# Side-chain substitutions in a nanobody designed against CutA

The target was the bacterial divalent-cation tolerance protein CutA: MSDVSMVFVTAGSEEEAMKIGRKLVEERLVACVNLVPGIRSVYWWKDVIQQEEEWWLIMKTKSALFGALQARIRQLHTYEVPEIVSIPIDRGLPEYLQWVLQNTVDASSGQE

The starting design was a nanobody (VHH): EVQLVESGGGLVQAGGSLRLSCVASGISIGDDLMAWYRQPPGNERDWVATIQGSDTYYADSVKGRFTVSRDNAKNTLYLQMNSLEPEDTATYYCWDDNNNIWGQGTLVTVSS

Here is the predicted structure of the unmutated complex.
Amino acid sequence: MSDVSMVFVTAGSEEEAMKIGRKLVEERLVACVNLVPGIRSVYWWKDVIQQEEEWWLIMKTKSALFGALQARIRQLHTYEVPEIVSIPIDRGLPEYLQWVLQNTVDASSGQE
Amino acid sequence: EVQLVESGGGLVQAGGSLRLSCVASGISIGDDLMAWYRQPPGNERDWVATIQGSDTYYADSVKGRFTVSRDNAKNTLYLQMNSLEPEDTATYYCWDDNNNIWGQGTLVTVSS
């Protein structure tokens, strides 16, 4: 069981996806962001099925940071209710998972 | 009438300290995810610190100098700011994630 999660976000344009992804990495709320173009989104909106082309942000971060991360994404995102979901990484290359932990902010727990 | 009201900002010389308060009304902050953000003059709103339960997280630029805490009896979130630098000059905003609300902000000016 790792302390790392993948977090997925959709954005409406490359410019928005890069703006969000870059800021999150700069703030070390995520260790990295992969931007995936060309996704097709199909969903109900006001009783009509919508079809859109979007960008998918795939992020890796410390699982404990999800709260801080989703709050920040909500503020950066132009969507009123953006898609923000996470899944825990069951296992991965140990050096990679350690890299994710080392490149994201640490908790200052009540131990202090 | 749900609101967050920040206070405690002002003018301080570099190296000084300030404690910001964020008093919630109309809601109980309990164990809510709460955070401080700041907006330097002419710049975007940046993440400063987050509290979630007993865990706290800090941006690199403030780690070791700032401490976020809360007092549930007073329904208040605090930000203790020590060793202030001119780069800390900003309007500081309180955020409560569970209720999706911001305070009005309190201005901190750090002079050299």

Residues are numbered sequentially along each chain, not by an antibody numbering scheme. All structures and binding effects described here were predicted by computation, and none was measured.

The site on CutA combined helices and loops. Helical residues included K23, E27 and a stretch from A64 to Q75, where small side chains sat among polar and positively charged ones. Loops contributed R28, L29 and the tail from V105 to E112.

The nanobody's CDR2 lay along that tail, its CDR3 met target Q70 and R74, and its CDR1 rested L33 on target G67. Its framework also took part: D46 and D60 formed salt bridges with target K23 and R28, W47 lay against target E27, L29 and V105, and Y37 and W102 met target Q75.

Each step was made on, and compared with, the parent sequence, meaning the best design up to that point.

## Step 1: W95L

The predicted effect of W95L, in CDR3, was strongly negative. The tryptophan had only grazed target A71, R74 and Q75, yet with leucine the complex could not be modelled with confidence. Such light contacts do not explain so large a loss, though the broad ring may have supported neighbouring binder residues. The parent sequence kept W95.

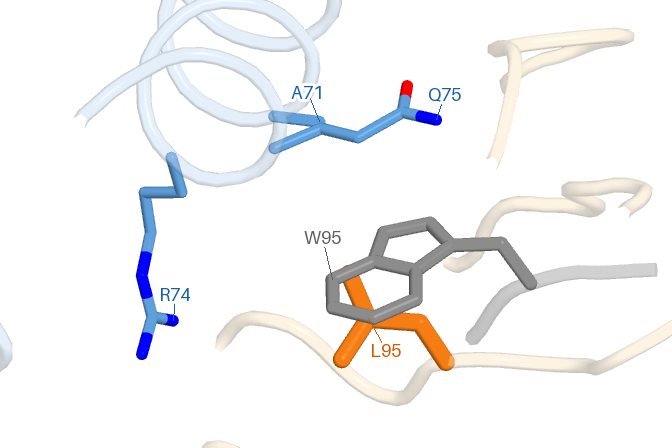
W95L beside target A71, R74 and Q75, with the old side chain in gray, the new one in orange and target residues in blue. These views use one predicted model apiece and draw its polar contacts as dashes; the text goes by what most predictions agree on, which may be fewer bonds.

## Step 2: Y57K

Y57K, in CDR2, was predicted to be highly damaging. The tyrosine had hydrogen-bonded to the backbone of target A64 and nestled against A64, L65, V105, D106 and A107, bridging helix and tail. The lysine variant had no reliable placement and was dropped. A flexible, charged chain was probably a poor replacement for a flat ring on this largely nonpolar patch.

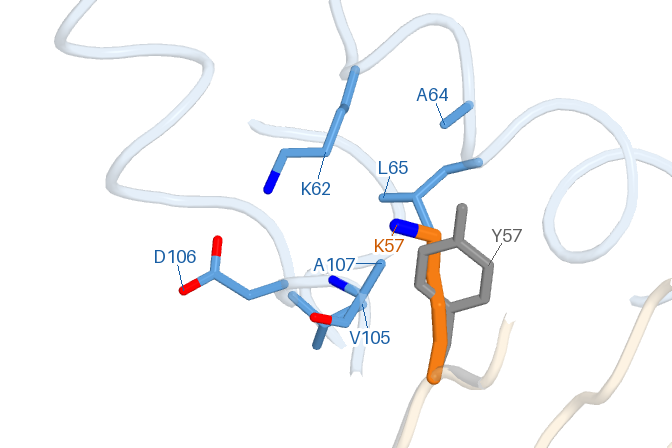
Y57K laid onto the earlier design's pose, with target K62, A64, L65 and V105 to A107.

## Step 3: N100P

N100P, in CDR3, was predicted to be advantageous. Asparagine had only brushed target R74, whereas proline sat firmly against it. Arginine has a hydrocarbon stretch that can accommodate a nonpolar ring, and proline also restricts the backbone, so either closer packing or a stiffer loop could have helped. P100 entered the parent sequence.

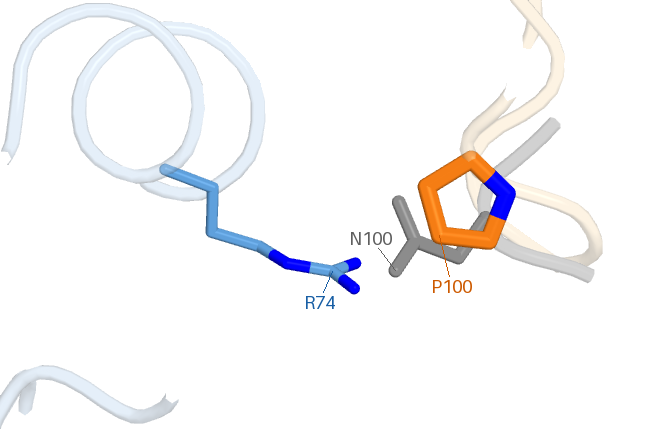
N100P next to target R74.

## Step 4: Y57S

Y57S had a large negative predicted effect and was discarded. Tyrosine's bond to the target A64 backbone and its packing on L65 and V105 to A107 gave way to an uncertain binding mode. Serine retains a hydroxyl, but it is probably too short to fill the space the ring had occupied.

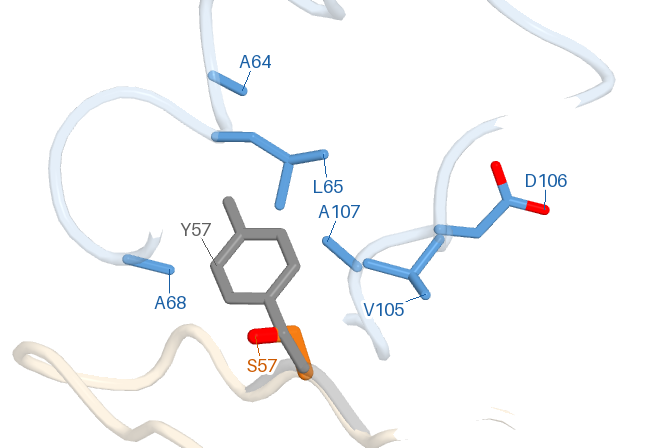
Y57S laid onto the earlier design's pose, with target A64, L65, A68 and V105 to A107.

## Step 5: L33Q/Y57F

Together, L33Q in CDR1 and Y57F in CDR2 were predicted to be very damaging, and neither was kept. No dependable complex emerged. Leucine had covered target G67, where the absence of a side chain exposes a flat helix surface that polar glutamine may suit less well. Phenylalanine preserved the ring at 57 but removed the hydroxyl able to bond with target A64. This step could not separate the two effects.

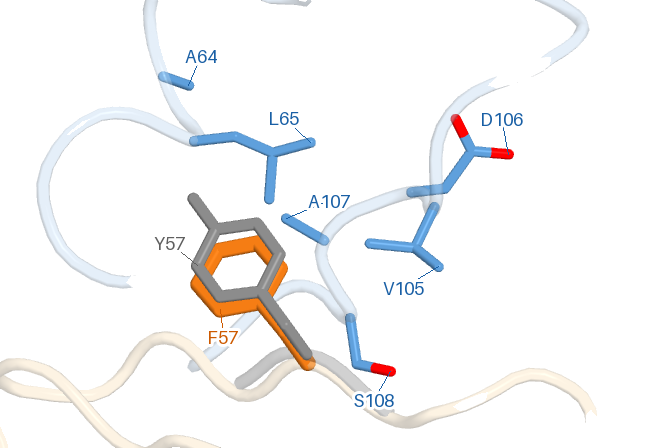
The Y57F substitution laid onto the earlier design's pose, with target A64, L65 and V105 to S108.

## Step 6: D55I/Y57H

For the CDR2 pair D55I/Y57H, the predicted effect was sharply negative. Aspartate had made only glancing contact with target S108, while tyrosine had spanned the patch around target L65 and V105. The variant could not be positioned reliably and was set aside. Histidine's smaller, more polar ring may have fitted that patch poorly, but the isoleucine could also have contributed.

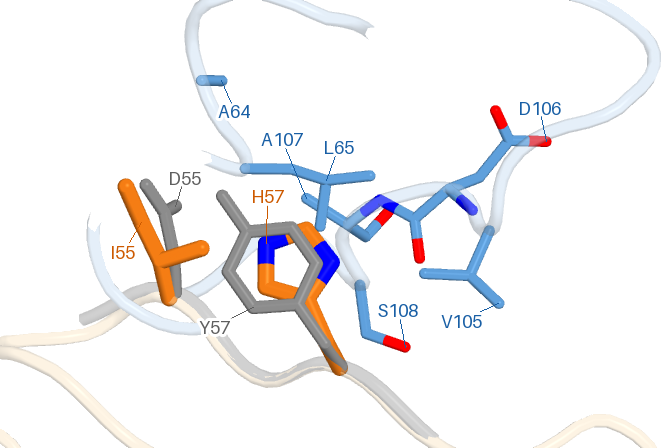
D55I/Y57H laid onto the earlier design's pose, with target A64, L65 and V105 to S108.

## Step 7: Y57Q

Y57Q was predicted to do severe damage, so tyrosine stayed. Its contacts with target A64, L65 and the tail were replaced by no trustworthy arrangement. Glutamine can form hydrogen bonds but has no aromatic face. Taken with lysine and serine, this suggested that the patch needed a broad packing surface more than a polar group.

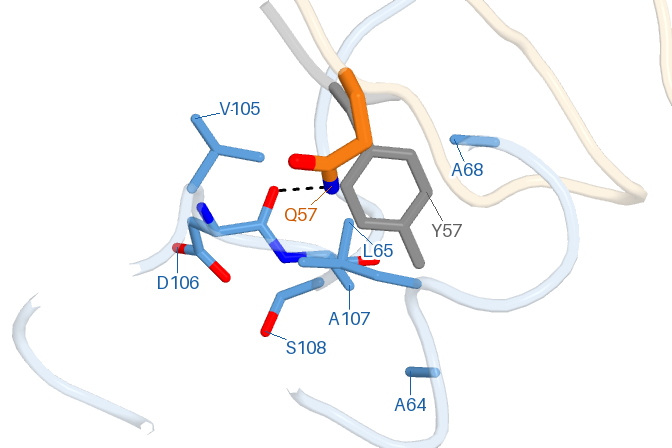
Y57Q among target A64, L65, A68 and V105 to S108.

## Step 8: T56I

The predicted effect of T56I, in CDR2, was positive, and it was carried forward. Both threonine and isoleucine formed a backbone-to-backbone hydrogen bond with target S108, so the contacts did not explain the gain. Isoleucine keeps threonine's branching near the backbone, which favors an extended chain, and its extra nonpolar surface may have suited the neighbouring target tail.

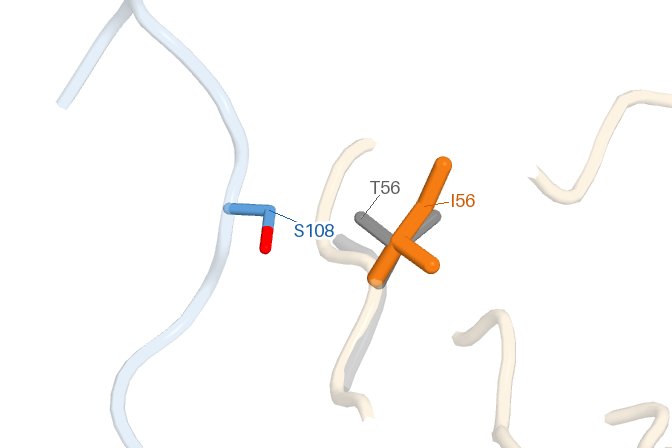
T56I alongside target S108.

## Step 9: D97G

D97G, in CDR3, was predicted to be severely damaging. Aspartate had hydrogen-bonded to target Q70 and held target R74 through both a salt bridge and a backbone hydrogen bond. With glycine, the model found no convincing way to dock the binder. Removing the carboxylate probably cost the loop its polar anchor, and D97 was retained.

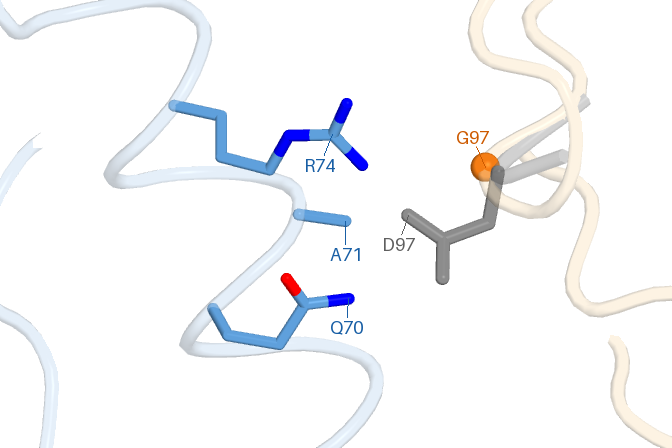
D97G laid onto the earlier design's pose, with target Q70, A71 and R74.

## Step 10: Y57F/Y58Q

The CDR2 pair Y57F/Y58Q was predicted to be tolerated, with little net change, and the parent sequence stood. Tyrosine 57 no longer showed its hydrogen bond to target A64 in this parent. Phenylalanine reproduced its packing on target L65 and V105 to A107 and also lay against A64. At 58, tyrosine's packing on target S108 became a faint contact between glutamine and target V105 and S108.

The hydroxyl at 57 therefore seemed dispensable here, although a gain and a loss might have cancelled. That cast suspicion on L33Q in step 5, without proof, since the parent sequence had since changed.

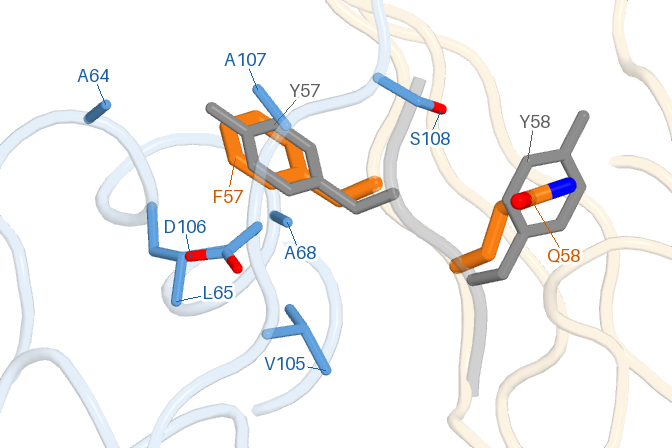
Y57F/Y58Q with target A64, L65, A68 and V105 to S108.

## Step 11: D97M

D97M carried a strongly negative predicted effect and was rejected. Aspartate's links to target Q70 and R74 gave way to a complex too uncertain to interpret. Methionine supplies bulk that glycine lacks but no negative charge, suggesting that simply filling this space was not enough.

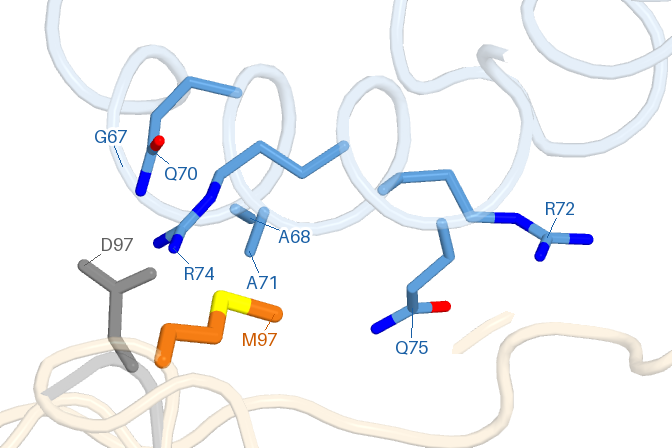
D97M laid onto the earlier design's pose, with target G67, A68, Q70 to R72, R74 and Q75.

## Step 12: D55L/Y57F

D55L/Y57F was predicted to be advantageous and became the parent sequence. Aspartate had rested on target A107, while leucine made only light contact with target A64, A107 and S108. Phenylalanine again kept the ring's contacts and added target A64. Elsewhere, binder W95 stopped packing against target A71.

A less polar CDR2 face may have better matched these small, mostly nonpolar target residues. Neither substitution was tested alone, so the gain belonged to the pair.

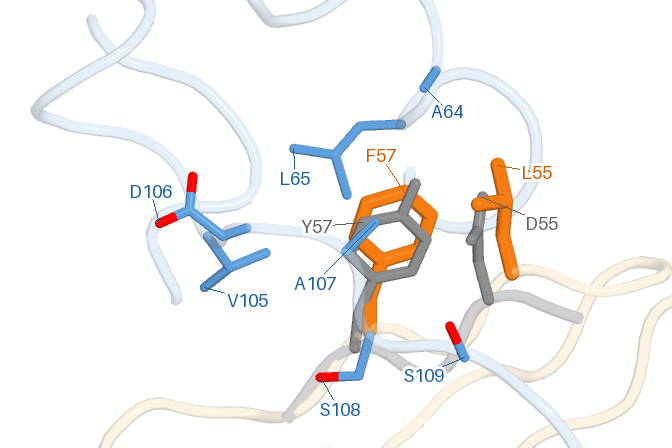
D55L/Y57F with target A64, L65 and V105 to S109.

## Step 13: L55I/F57L

The predicted effect of L55I/F57L was heavily negative, and the pair was not adopted. Residue 55 shifted its light contacts from target A64, A107 and S108 to S108 and S109. Leucine at 57 held target L65 and A107 but lost A64, V105 and D106. Binder Y58 also came away from target S108, and a new salt bridge between binder K63 and target D106 did not compensate. The smaller footprint suggested that a nonpolar side chain at 57 was insufficient without the ring, though L55I may have shared the blame.

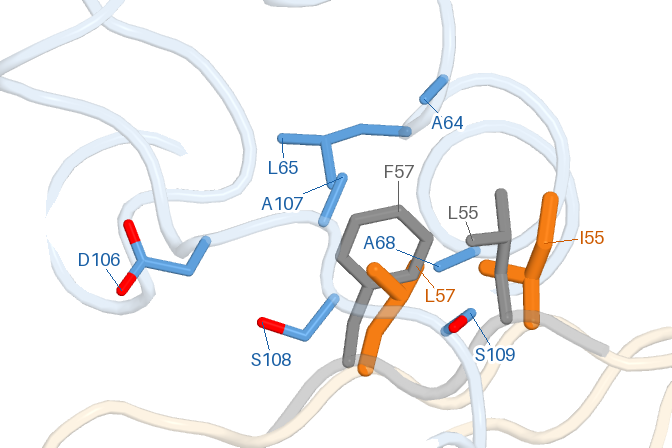
L55I/F57L with target A64, L65, A68 and D106 to S109.

## Step 14: L55F/D97E

L55F/D97E was predicted to be deeply damaging and was left behind. Leucine had skimmed target A64, A107 and S108, and aspartate had gripped target Q70 and R74. The variant yielded no credible binding geometry. Glutamate keeps the charge but is one carbon longer, which may have misplaced it, while phenylalanine may have crowded the tail. Either could account for the result.

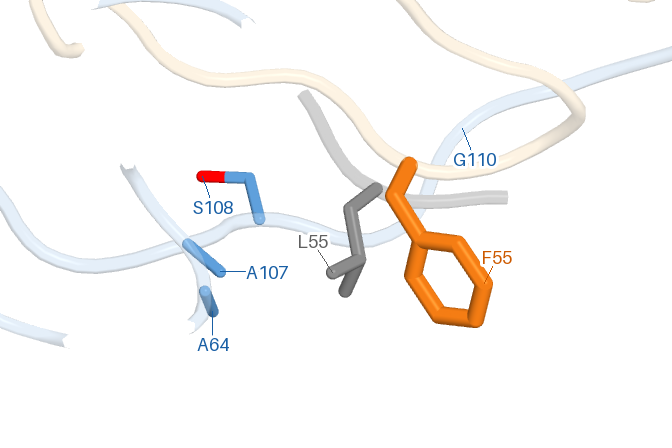
The L55F substitution laid onto the earlier design's pose, with target A64, A107, S108 and G110.

## Step 15: S54K

S54K, in CDR2, was predicted to be tolerated, but offered no clear gain and was not kept. Serine and lysine made the same backbone-to-backbone hydrogen bond with target G110. Because that bond involves no side chain, it plausibly left room for a very different residue.

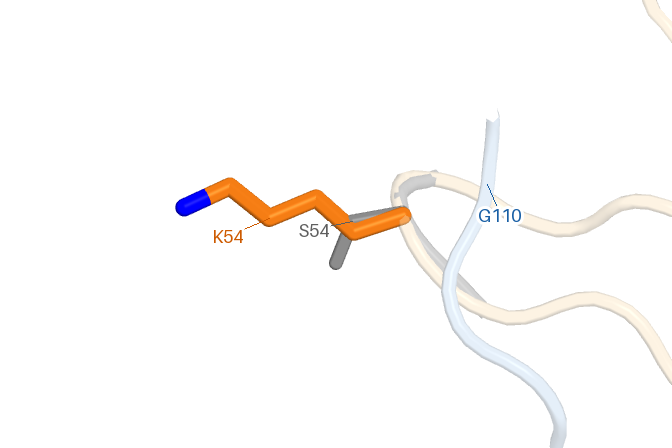
S54K near target G110.

## Step 16: G53L

For G53L, in CDR2, the predicted effect was large and negative. Glycine had no persistent contact with the target, yet the leucine variant could not be placed with any assurance. Lost contacts cannot explain this. Glycine permits backbone angles that strain other residues, so the loop may have needed it to turn. G53 stayed.

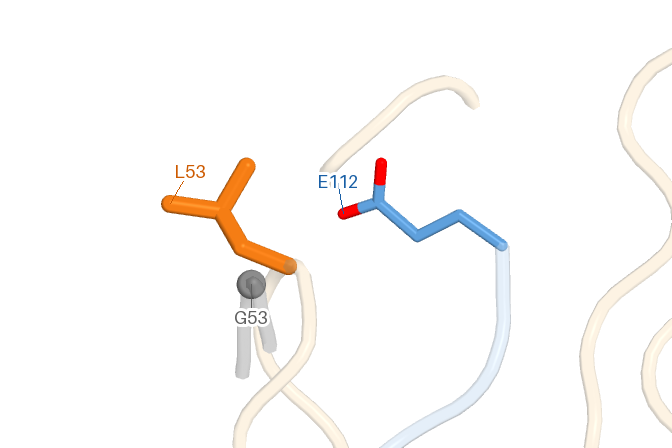
G53L laid onto the earlier design's pose, with target E112.

## Step 17: T50I

T50I, in CDR2, was predicted to be markedly damaging and was not retained. Both residues sat against target A68, but in the variant, binder W47 lost its backbone hydrogen bond to target E27 and its packing on target R72. The slightly larger isoleucine may have acted as a wedge, displacing the nearby framework. The same exchange that helped at 56 thus hurt at 50.

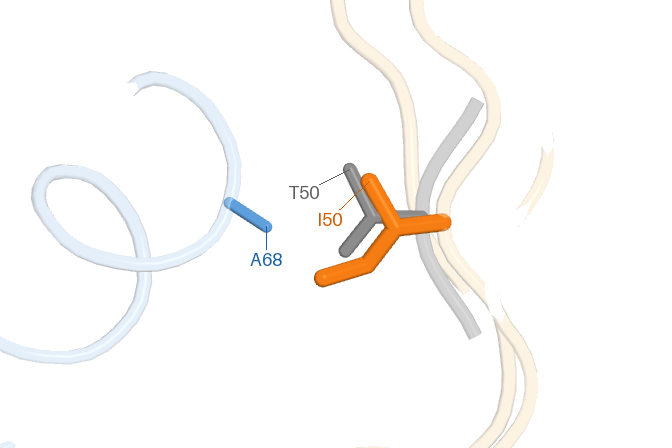
T50I against target A68.

## The final design

The best design came from step 12 and carried D55L/T56I/Y57F/N100P: EVQLVESGGGLVQAGGSLRLSCVASGISIGDDLMAWYRQPPGNERDWVATIQGSLIFYADSVKGRFTVSRDNAKNTLYLQMNSLEPEDTATYYCWDDNNPIWGQGTLVTVSS

It was predicted to be far better than the starting design, and its interface was modelled with confidence.

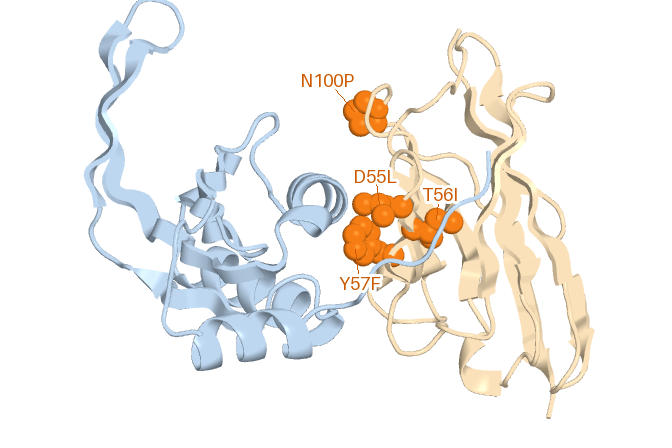
The final complex, with the target in pale blue, the binder in pale orange and side chains that differ from the start as orange spheres.

## What CutA wants from a binder

The predictions favor an aromatic ring at binder position 57, phenylalanine or tyrosine, between target L65 and the V105 to A107 tail. They also favor aspartate at 97, facing target Q70 and R74, with proline at 100 against that same arginine. Along the tail, binder positions 54 and 56 work through backbone hydrogen bonds. Position 54 accepted serine or lysine, 56 did better with isoleucine, and leucine at 55 was favored in combination with F57.

Binder Y37, R45, D46, W47, D60 and W102 supplied framework contacts in both the starting and final models, but were never varied. Keeping L33 on target G67 is prudent, although it was not tested alone.

The predictions argue against small or flexible polar residues at 57, removing the charge at 97, and adding bulk at 50. They also favor keeping G53 and W95, which showed that a residue can matter greatly while making little direct contact with the target.